A tryptophan, carried on a loop two positions from a phenylalanine, is the most distinctive residue of the site considered here. The target is a putative bacterial pre-16S rRNA nuclease, and its partner is a 72-residue minibinder. Nothing here is measured, and every structure and outcome is a computed prediction.

Target sequence: MKRILCLDVGTKRIGVAISDPFGWTAQGLETIARQNAAKDFGKIADLCHSYEVEHVIVGIPLNQEGEVGKEANKINRFQKKLQVFFEEKKMPLLVEGWDERYSTAEAEERLIEMDVSRAKRRKVIDKMAAVIILESYLREHS

Starting binder sequence: DEDIRILKEAYMTLRRNYGFHASPEALSILDVVNEIVDGFEKLDKEGKLTPEEKELYKKAKKAKEKFIRRLQ

A model of the two together, with the target as the first chain:
């Protein structure tokens, strides 16, 4: 069994979550501080190697109508470039987009319920959003 | 698969009741199975398991043994 890695791609940071080898649960793995495409993709590839990942999902921020807006277009381009990067590195993993509507709002709500300070919430919200996206994926593919 | 179902129940119980998470370094299914049983063993030695959780621990150990035999 292989792991699934989930990316919540933001302007400044990428939240990363990972599944257990059974595909039962998701947990936050880390937050990547974005630098440039080569370095960002390299860090993702390193995580995939370290955790024997076979599948990467990227949250796609569709609008409430389920349509691809400006932000979703940016993430779609990121996803396609990442796939090309993996192909150039001869990494046989799949990169897939997954609907992430409301994941950031849900992440914030969970952190407020946990009484996490506003400053601390910002540091972890990308990882939590990635967890929520991956949980959604696992529910649909269980 | 009854063994997988028991191991999943065991994992979710540890997670729900004790905040347990499989280590990211648990790269294989067997690594996760070992972490589940080890987690119960630690809690049992600390006297923290309820009677129901002790029964689940026994089932998880047996499920681990059966699971390992089926991988051979």
């Amino acid at each position: 069994m292989k792991r699934i890695l989930c990316l919540d791609v933001g302007t400044k940071r990428i939240g990363v979550a990972i599944s257990d080898p059974f595909g039962w649960t998701a947990q936050g793995l880390e937050t990547i501080a974005r630098q440039n495409a080569a370095k960002d993709f390299g860090k993702i590839a390193d995580l995939c190697h370290s955790y024997e990942v076979e599948h990467v999902i990227v949250g796609i921020p569709l609008n409430q109508e389920g349509e691809v807006g400006k932000e979703a277009n940016k993430i779609n381009r990121f996803q396609k470039k990442l796939q090309v990067f993996f192909e150039e590195k001869k990494m046989p993993l799949l990169v897939e987009g997954w609907d992430e509507r409301y994941s950031t709002a849900e992440a914030e709500e969970r952190l407020i319920e946990m009484d996490v300070s506003r400053a601390k919430r910002r540091k972890v919200i990308d990882k939590m959003a990635a967890v929520i996206i991956l949980e959604s994926y696992l529910r649909e593919h269980s | 698969d009854e063994d997988i179902r028991i191991l999943k129940e065991a994992y979710m119980t540890l997670r729900r009741n004790y905040g347990f998470h499989a280590s990211p370094e648990a790269l294989s299914i067997l690594d996760v199975v070992n972490e589940i049983v080890d987690g119960f063993e630690k809690l049992d030695k600390e006297g923290k398991l309820t009677p129901e959780e002790k029964e689940l621990y026994k089932k998880a150990k047996k499920a681990k043994e059966k699971f390992i035999r089926r991988l051979q």

At the outset, the binder's first helix lies against target F22, W24 and T25, and its second against M1, P21 and F22. The connecting loop reaches target R3, Q27, L29, Y51 and E52. Each round makes one or two swaps in the template, the best design so far, and is judged against it.

## Round 1: positions 4 and 12

Two swaps alter the first helix: I to L at position 4, which rests on target F22, and M to N at position 12, which lies against target W24 and T25. In terms of predicted binding, the pair makes the binder far inferior to the template. No reliable pose emerges. Short, polar asparagine may be a poor substitute for methionine's nonpolar reach, but neither swap is isolated.

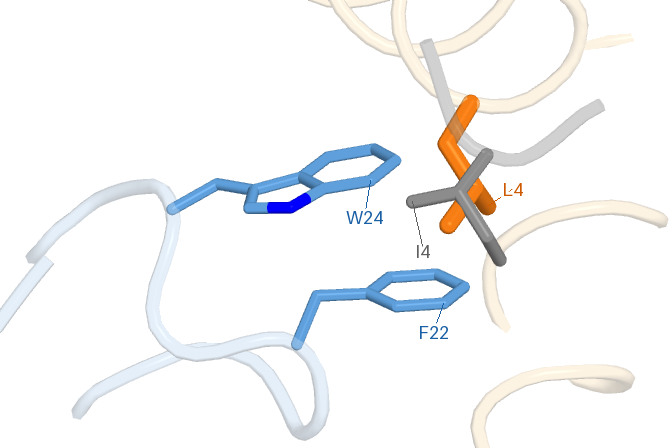
I to L at position 4 near target F22 and W24, with the old side chain gray, the new one orange and target residues blue. In every panel, a dashed line is a polar contact in that particular model; some don't hold up in repeat predictions, and the text doesn't count them.

## Round 2: positions 4 and 7

I to V at position 4, the contact with target F22, accompanies L to Y at position 7, which only grazes target W24. This variant is predicted to bind the target worse, and it cannot be placed with confidence. A shorter side chain might loosen the contact with F22, or the added ring might crowd W24; this round cannot distinguish the two.

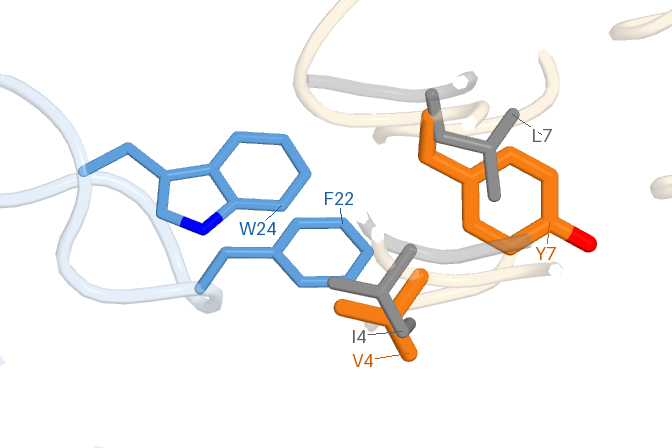
I to V at position 4 and L to Y at position 7, with target F22 and W24.

## Round 3: positions 21 and 28

In the binder's loop, H to L at position 21 comes with S to M at position 28. The old residues just brush target Q27 and P21, respectively. Following these swaps, the binder is predicted to hold the target far less tightly, and its pose becomes uncertain. Both replace polar side chains with nonpolar ones, which may disturb the loop, although such faint original contacts explain little.

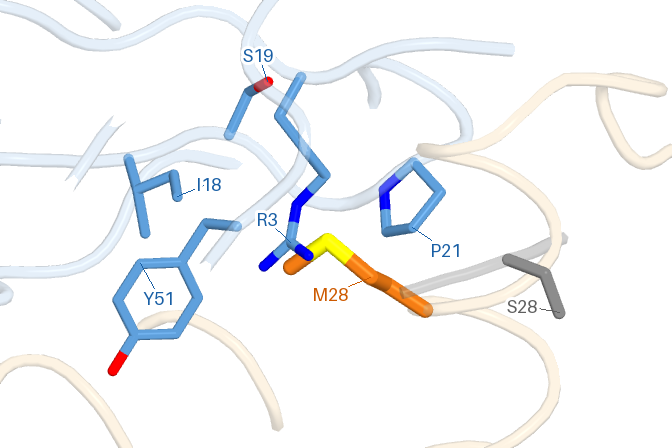
S to M at position 28, laid onto the earlier design's pose, with target R3, I18, S19, P21 and Y51.

## Round 4: position 21

The swap is H to Q at position 21, where histidine makes only a glancing contact with target Q27. Introducing it raises the predicted affinity. Glutamine now packs against Q27, plausibly because its flexible, polar side chain settles beside another amide more easily than a rigid ring does. The variant becomes the template.

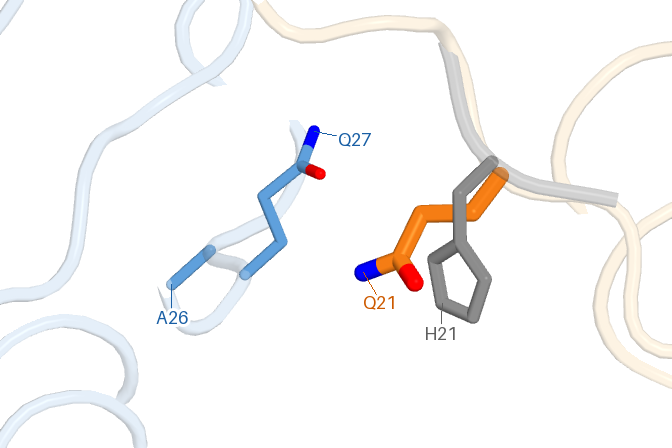
H to Q at position 21, with target A26 and Q27.

## Round 5: position 11

Y to E at position 11 replaces a first-helix residue that packs against target W24 and T25 and hydrogen-bonds to T25. In silico, this should lower affinity sharply. No dependable pose is found. The likely cause is the loss of a ring and hydroxyl that serve two target residues at once, perhaps aggravated by a negative charge near target D20.

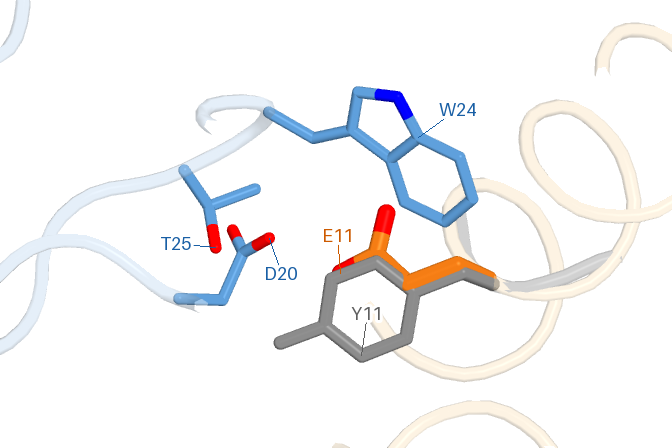
Y to E at position 11, laid onto the earlier design's pose, with target D20, W24 and T25.

## Round 6: positions 24 and 26

P to L at position 24 is paired with A to H at position 26. Both old loop residues make backbone hydrogen bonds to target R3, and the proline also lies against target Q27, L29 and Y51. Together the swaps decrease the computed affinity.

Leucine keeps Q27 and Y51 but loses L29 and the bond to R3, while histidine retains its own backbone bond. Binder S23 gains a backbone bond to R3, and binder A22 loses one to target Q27. The loop seems to shift into a poorer fit, though either swap could be responsible.

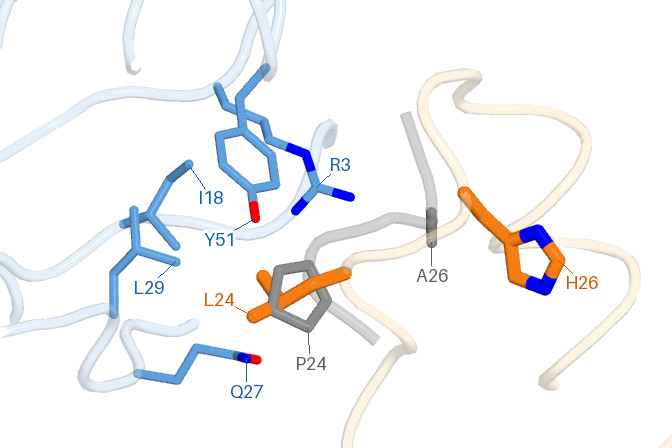
P to L at position 24 and A to H at position 26, with target R3, I18, Q27, L29 and Y51.

## Round 7: position 8

K to Y at position 8 replaces a first-helix lysine that lies against target W24. For modelled binding, the swap leaves the design much inferior to the template, and no convincing pose remains. Lysine can drape its flexible chain over a tryptophan and offer its charge to the ring, whereas a stiff tyrosine may not fit the same space.

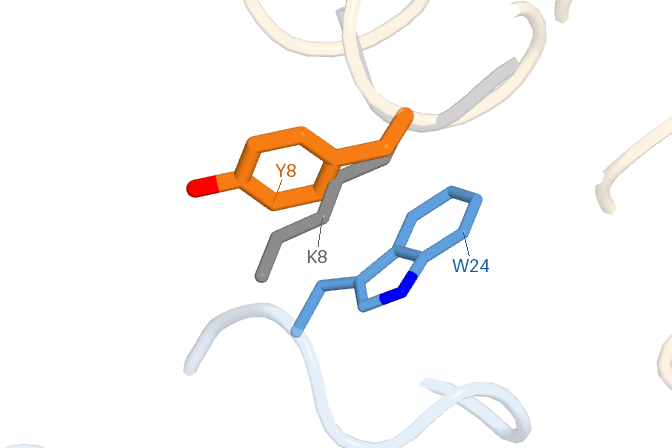
K to Y at position 8, with target W24.

## Round 8: positions 11 and 36

Y to H at position 11, the partner of target W24 and T25, comes with I to V at position 36, a second-helix residue at the fringe of W24. The variant is expected to bind far worse, and its placement is unresolved. Histidine may be too short to reproduce tyrosine's packing and hydrogen bond. That reading agrees with round 5, but the valine may also contribute.

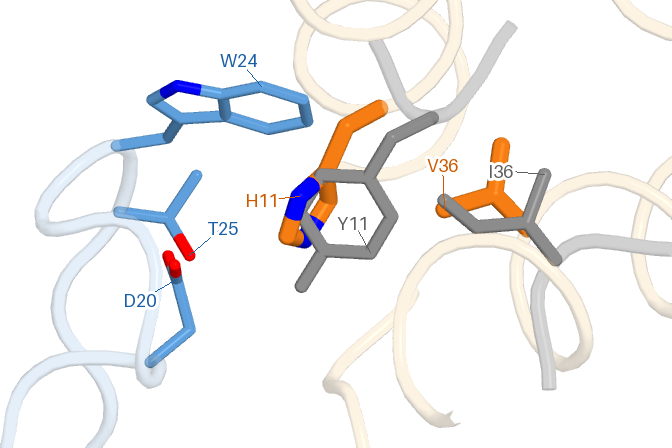
Y to H at position 11 and I to V at position 36, with target D20, W24 and T25.

## Round 9: position 4

I to V at position 4, the contact with target F22, is now made alone. Following this swap, the binder is expected to bind about as tightly as the template, which is retained. Valine only skims target F22 and W24, so close packing here seems dispensable. This casts suspicion on the tyrosine in round 2, although the template has since changed.

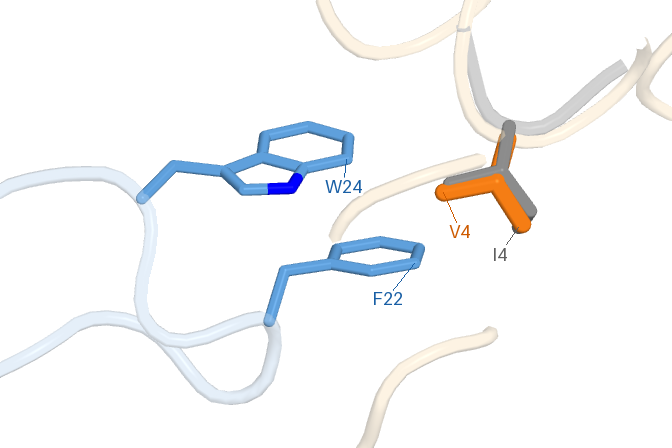
I to V at position 4, with target F22 and W24.

## Round 10: position 15

R to H at position 15 replaces a first-helix arginine that rests on target T25. Introducing histidine raises the modelled affinity, and the swap is carried forward. The T25 contact persists, binder Q21 gains a hydrogen bond to the backbone of target A26, and binder M12 loses its packing against target W24. The more compact side chain may let the neighbouring loop settle closer, making the benefit indirect.

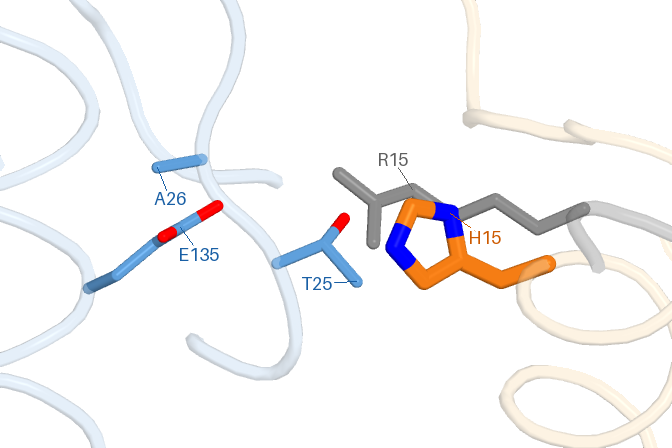
R to H at position 15, with target T25, A26 and E135.

## Round 11: position 18

Y to F at position 18 removes a hydroxyl from a first-helix residue with no lasting target contact. In silico, this should not appreciably alter affinity. Phenylalanine likewise stays clear of the target, which probably explains the indifference, and the template keeps its tyrosine.

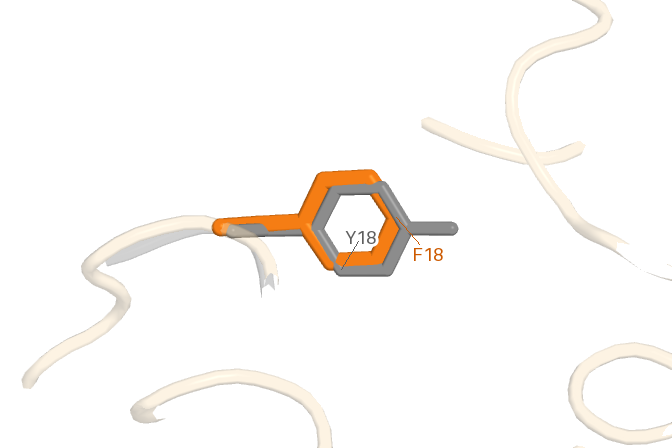
Y to F at position 18, with no target residue close enough to be drawn.

## Round 12: positions 24 and 29

P to Y at position 24 accompanies I to P at position 29. The loop proline touches target Q27, L29 and Y51 and makes a backbone bond to R3, while the second-helix isoleucine rests on target P21 and F22. Within the binder, these swaps increase the predicted affinity, and both enter the template.

Tyrosine preserves all of the old proline's contacts, reaches target I18 and hydrogen-bonds to the backbone of target G28. Its long, polar-tipped ring may fill space that neither proline nor leucine uses fully. The new proline keeps P21 and F22 and may steady the start of its helix. The added contacts belong to tyrosine, but the gain can only be assigned to the pair.

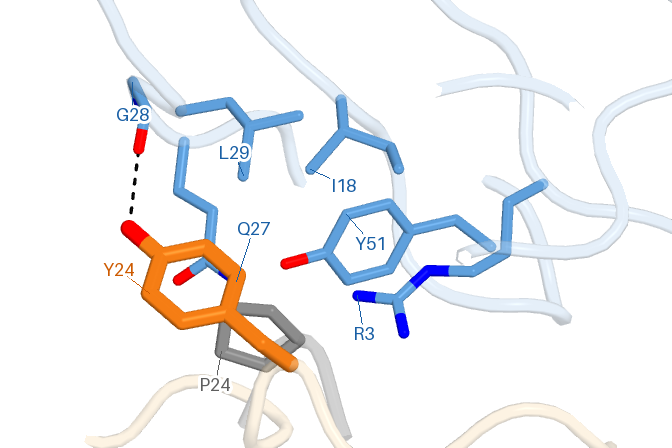
P to Y at position 24, with target R3, I18, Q27, G28, L29 and Y51.

## Round 13: position 27

L to M at position 27 changes a loop residue lying against target Y51 and E52. In terms of computed binding, this puts the variant on par with the template, and it is not adopted. Methionine holds Y51 but gives up E52, while binder S23 gains a backbone bond to target R3. These small changes may offset each other.

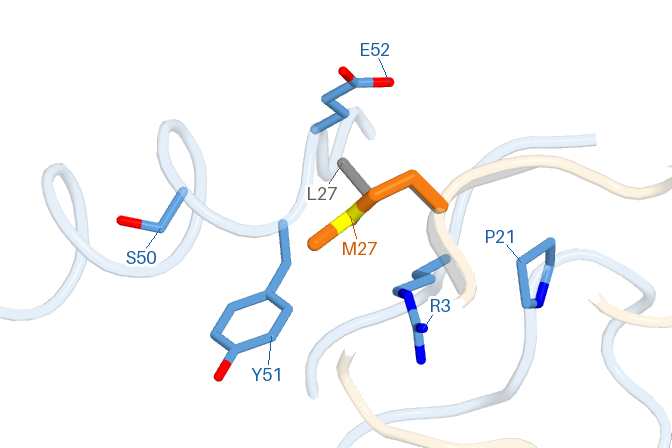
L to M at position 27, with target R3, P21, S50, Y51 and E52.

## Round 14: position 12

M to Q at position 12 replaces a residue that now packs only against target T25. The variant is predicted to bind the target worse. Glutamine makes no sustained target contact despite its similar length, suggesting that the position needs nonpolar character. The result with asparagine in round 1 is consistent with this.

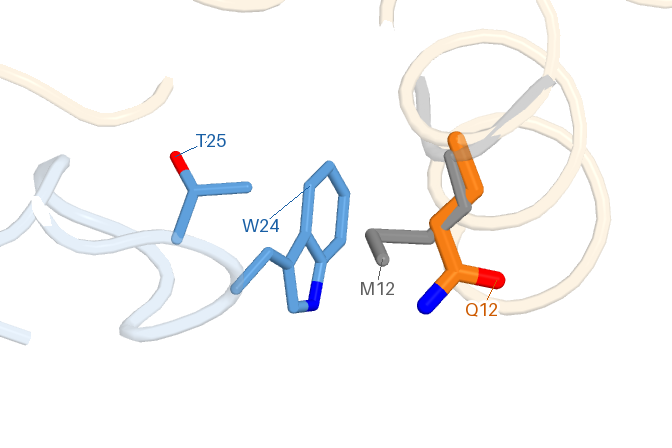
M to Q at position 12, with target W24 and T25.

## Round 15: position 11

Y to R at position 11 again replaces the residue that packs on target W24 and T25 and hydrogen-bonds to T25. Following this swap, the binder is predicted to bind far less tightly.

Arginine keeps W24 but loses both interactions with T25. Binder M12 also leaves T25, binder Q21 loses its bond to target A26, and binder L27 no longer packs on target Y51. New contacts from binder L7 to target W24 and binder S23 to target R3 apparently cannot compensate. Given the results with glutamate and histidine, tyrosine's particular shape and hydroxyl seem to position the wider interface.

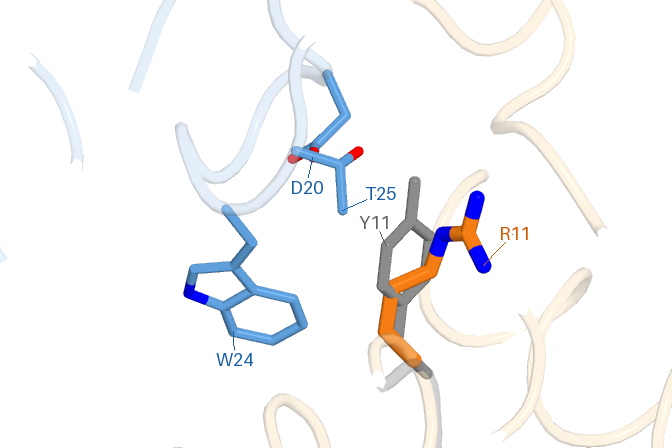
Y to R at position 11, with target D20, W24 and T25.

## Round 16: position 7

L to E at position 7 puts a charge where leucine grazes target W24. Introducing it keeps the computed affinity about level, and the template stands. Glutamate's contact with W24 is equally faint. The position appears peripheral enough to accept a charge, though perhaps not a bulky ring.

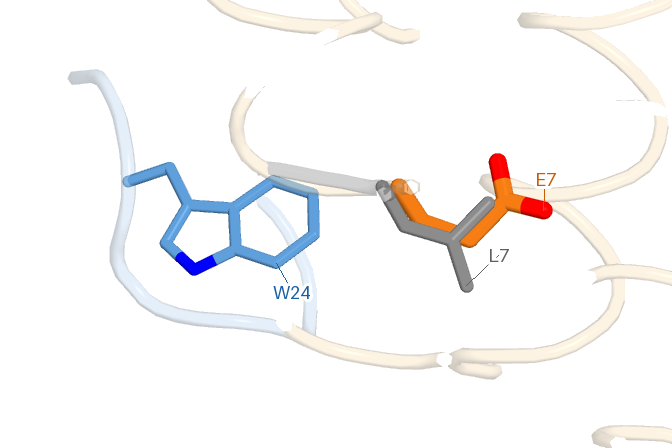
L to E at position 7, with target W24.

## The resulting design

The best design is that of round 12, combining H to Q at position 21, R to H at position 15, P to Y at position 24 and I to P at position 29. It is predicted to bind far better than the starting design, with a confidently modelled interface.

Final binder sequence: DEDIRILKEAYMTLHRNYGFQASYEALSPLDVVNEIVDGFEKLDKEGKLTPEEKELYKKAKKAKEKFIRRLQ

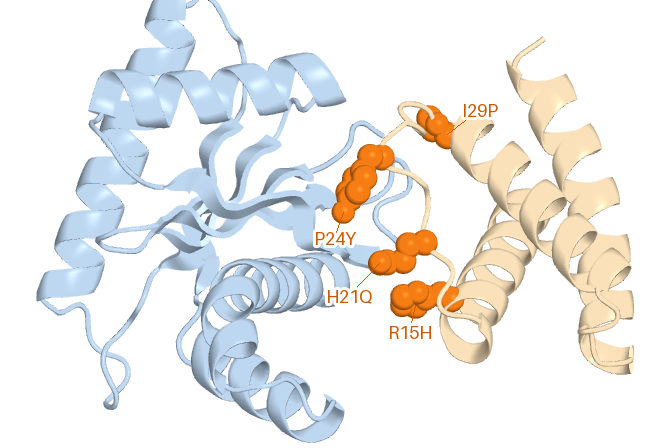
The final complex, with the target pale blue, the binder pale orange and side chains that differ from the start as orange spheres.

## What the target wants

Around target W24 and T25, the predictions favor tyrosine at binder position 11, supported by a flexible lysine at 8, a nonpolar methionine at 12 and a compact histidine at 15. Target P21 and F22 are covered by nonpolar binder residues P29 and V32, with V33 and third-helix F67 adding to the packing on F22.

In the binder's loop, they favor glutamine at 21 beside target A26 and Q27, and tyrosine at 24, tested only with proline at 29, reaching target I18 and G28. Leucine or methionine at 27 serves against target Y51. Backbone bonds from binder positions 22, 24 and 26 to target Q27 and R3 complete the arrangement.

Binder positions 4, 7 and 18 tolerate valine, glutamate and phenylalanine, respectively, with no predicted gain. The predictions argue against replacing the tyrosine at 11, placing tyrosine at 8 or a polar amide at 12, and, more tentatively, adding a ring at 7 or making 21 and 28 nonpolar together.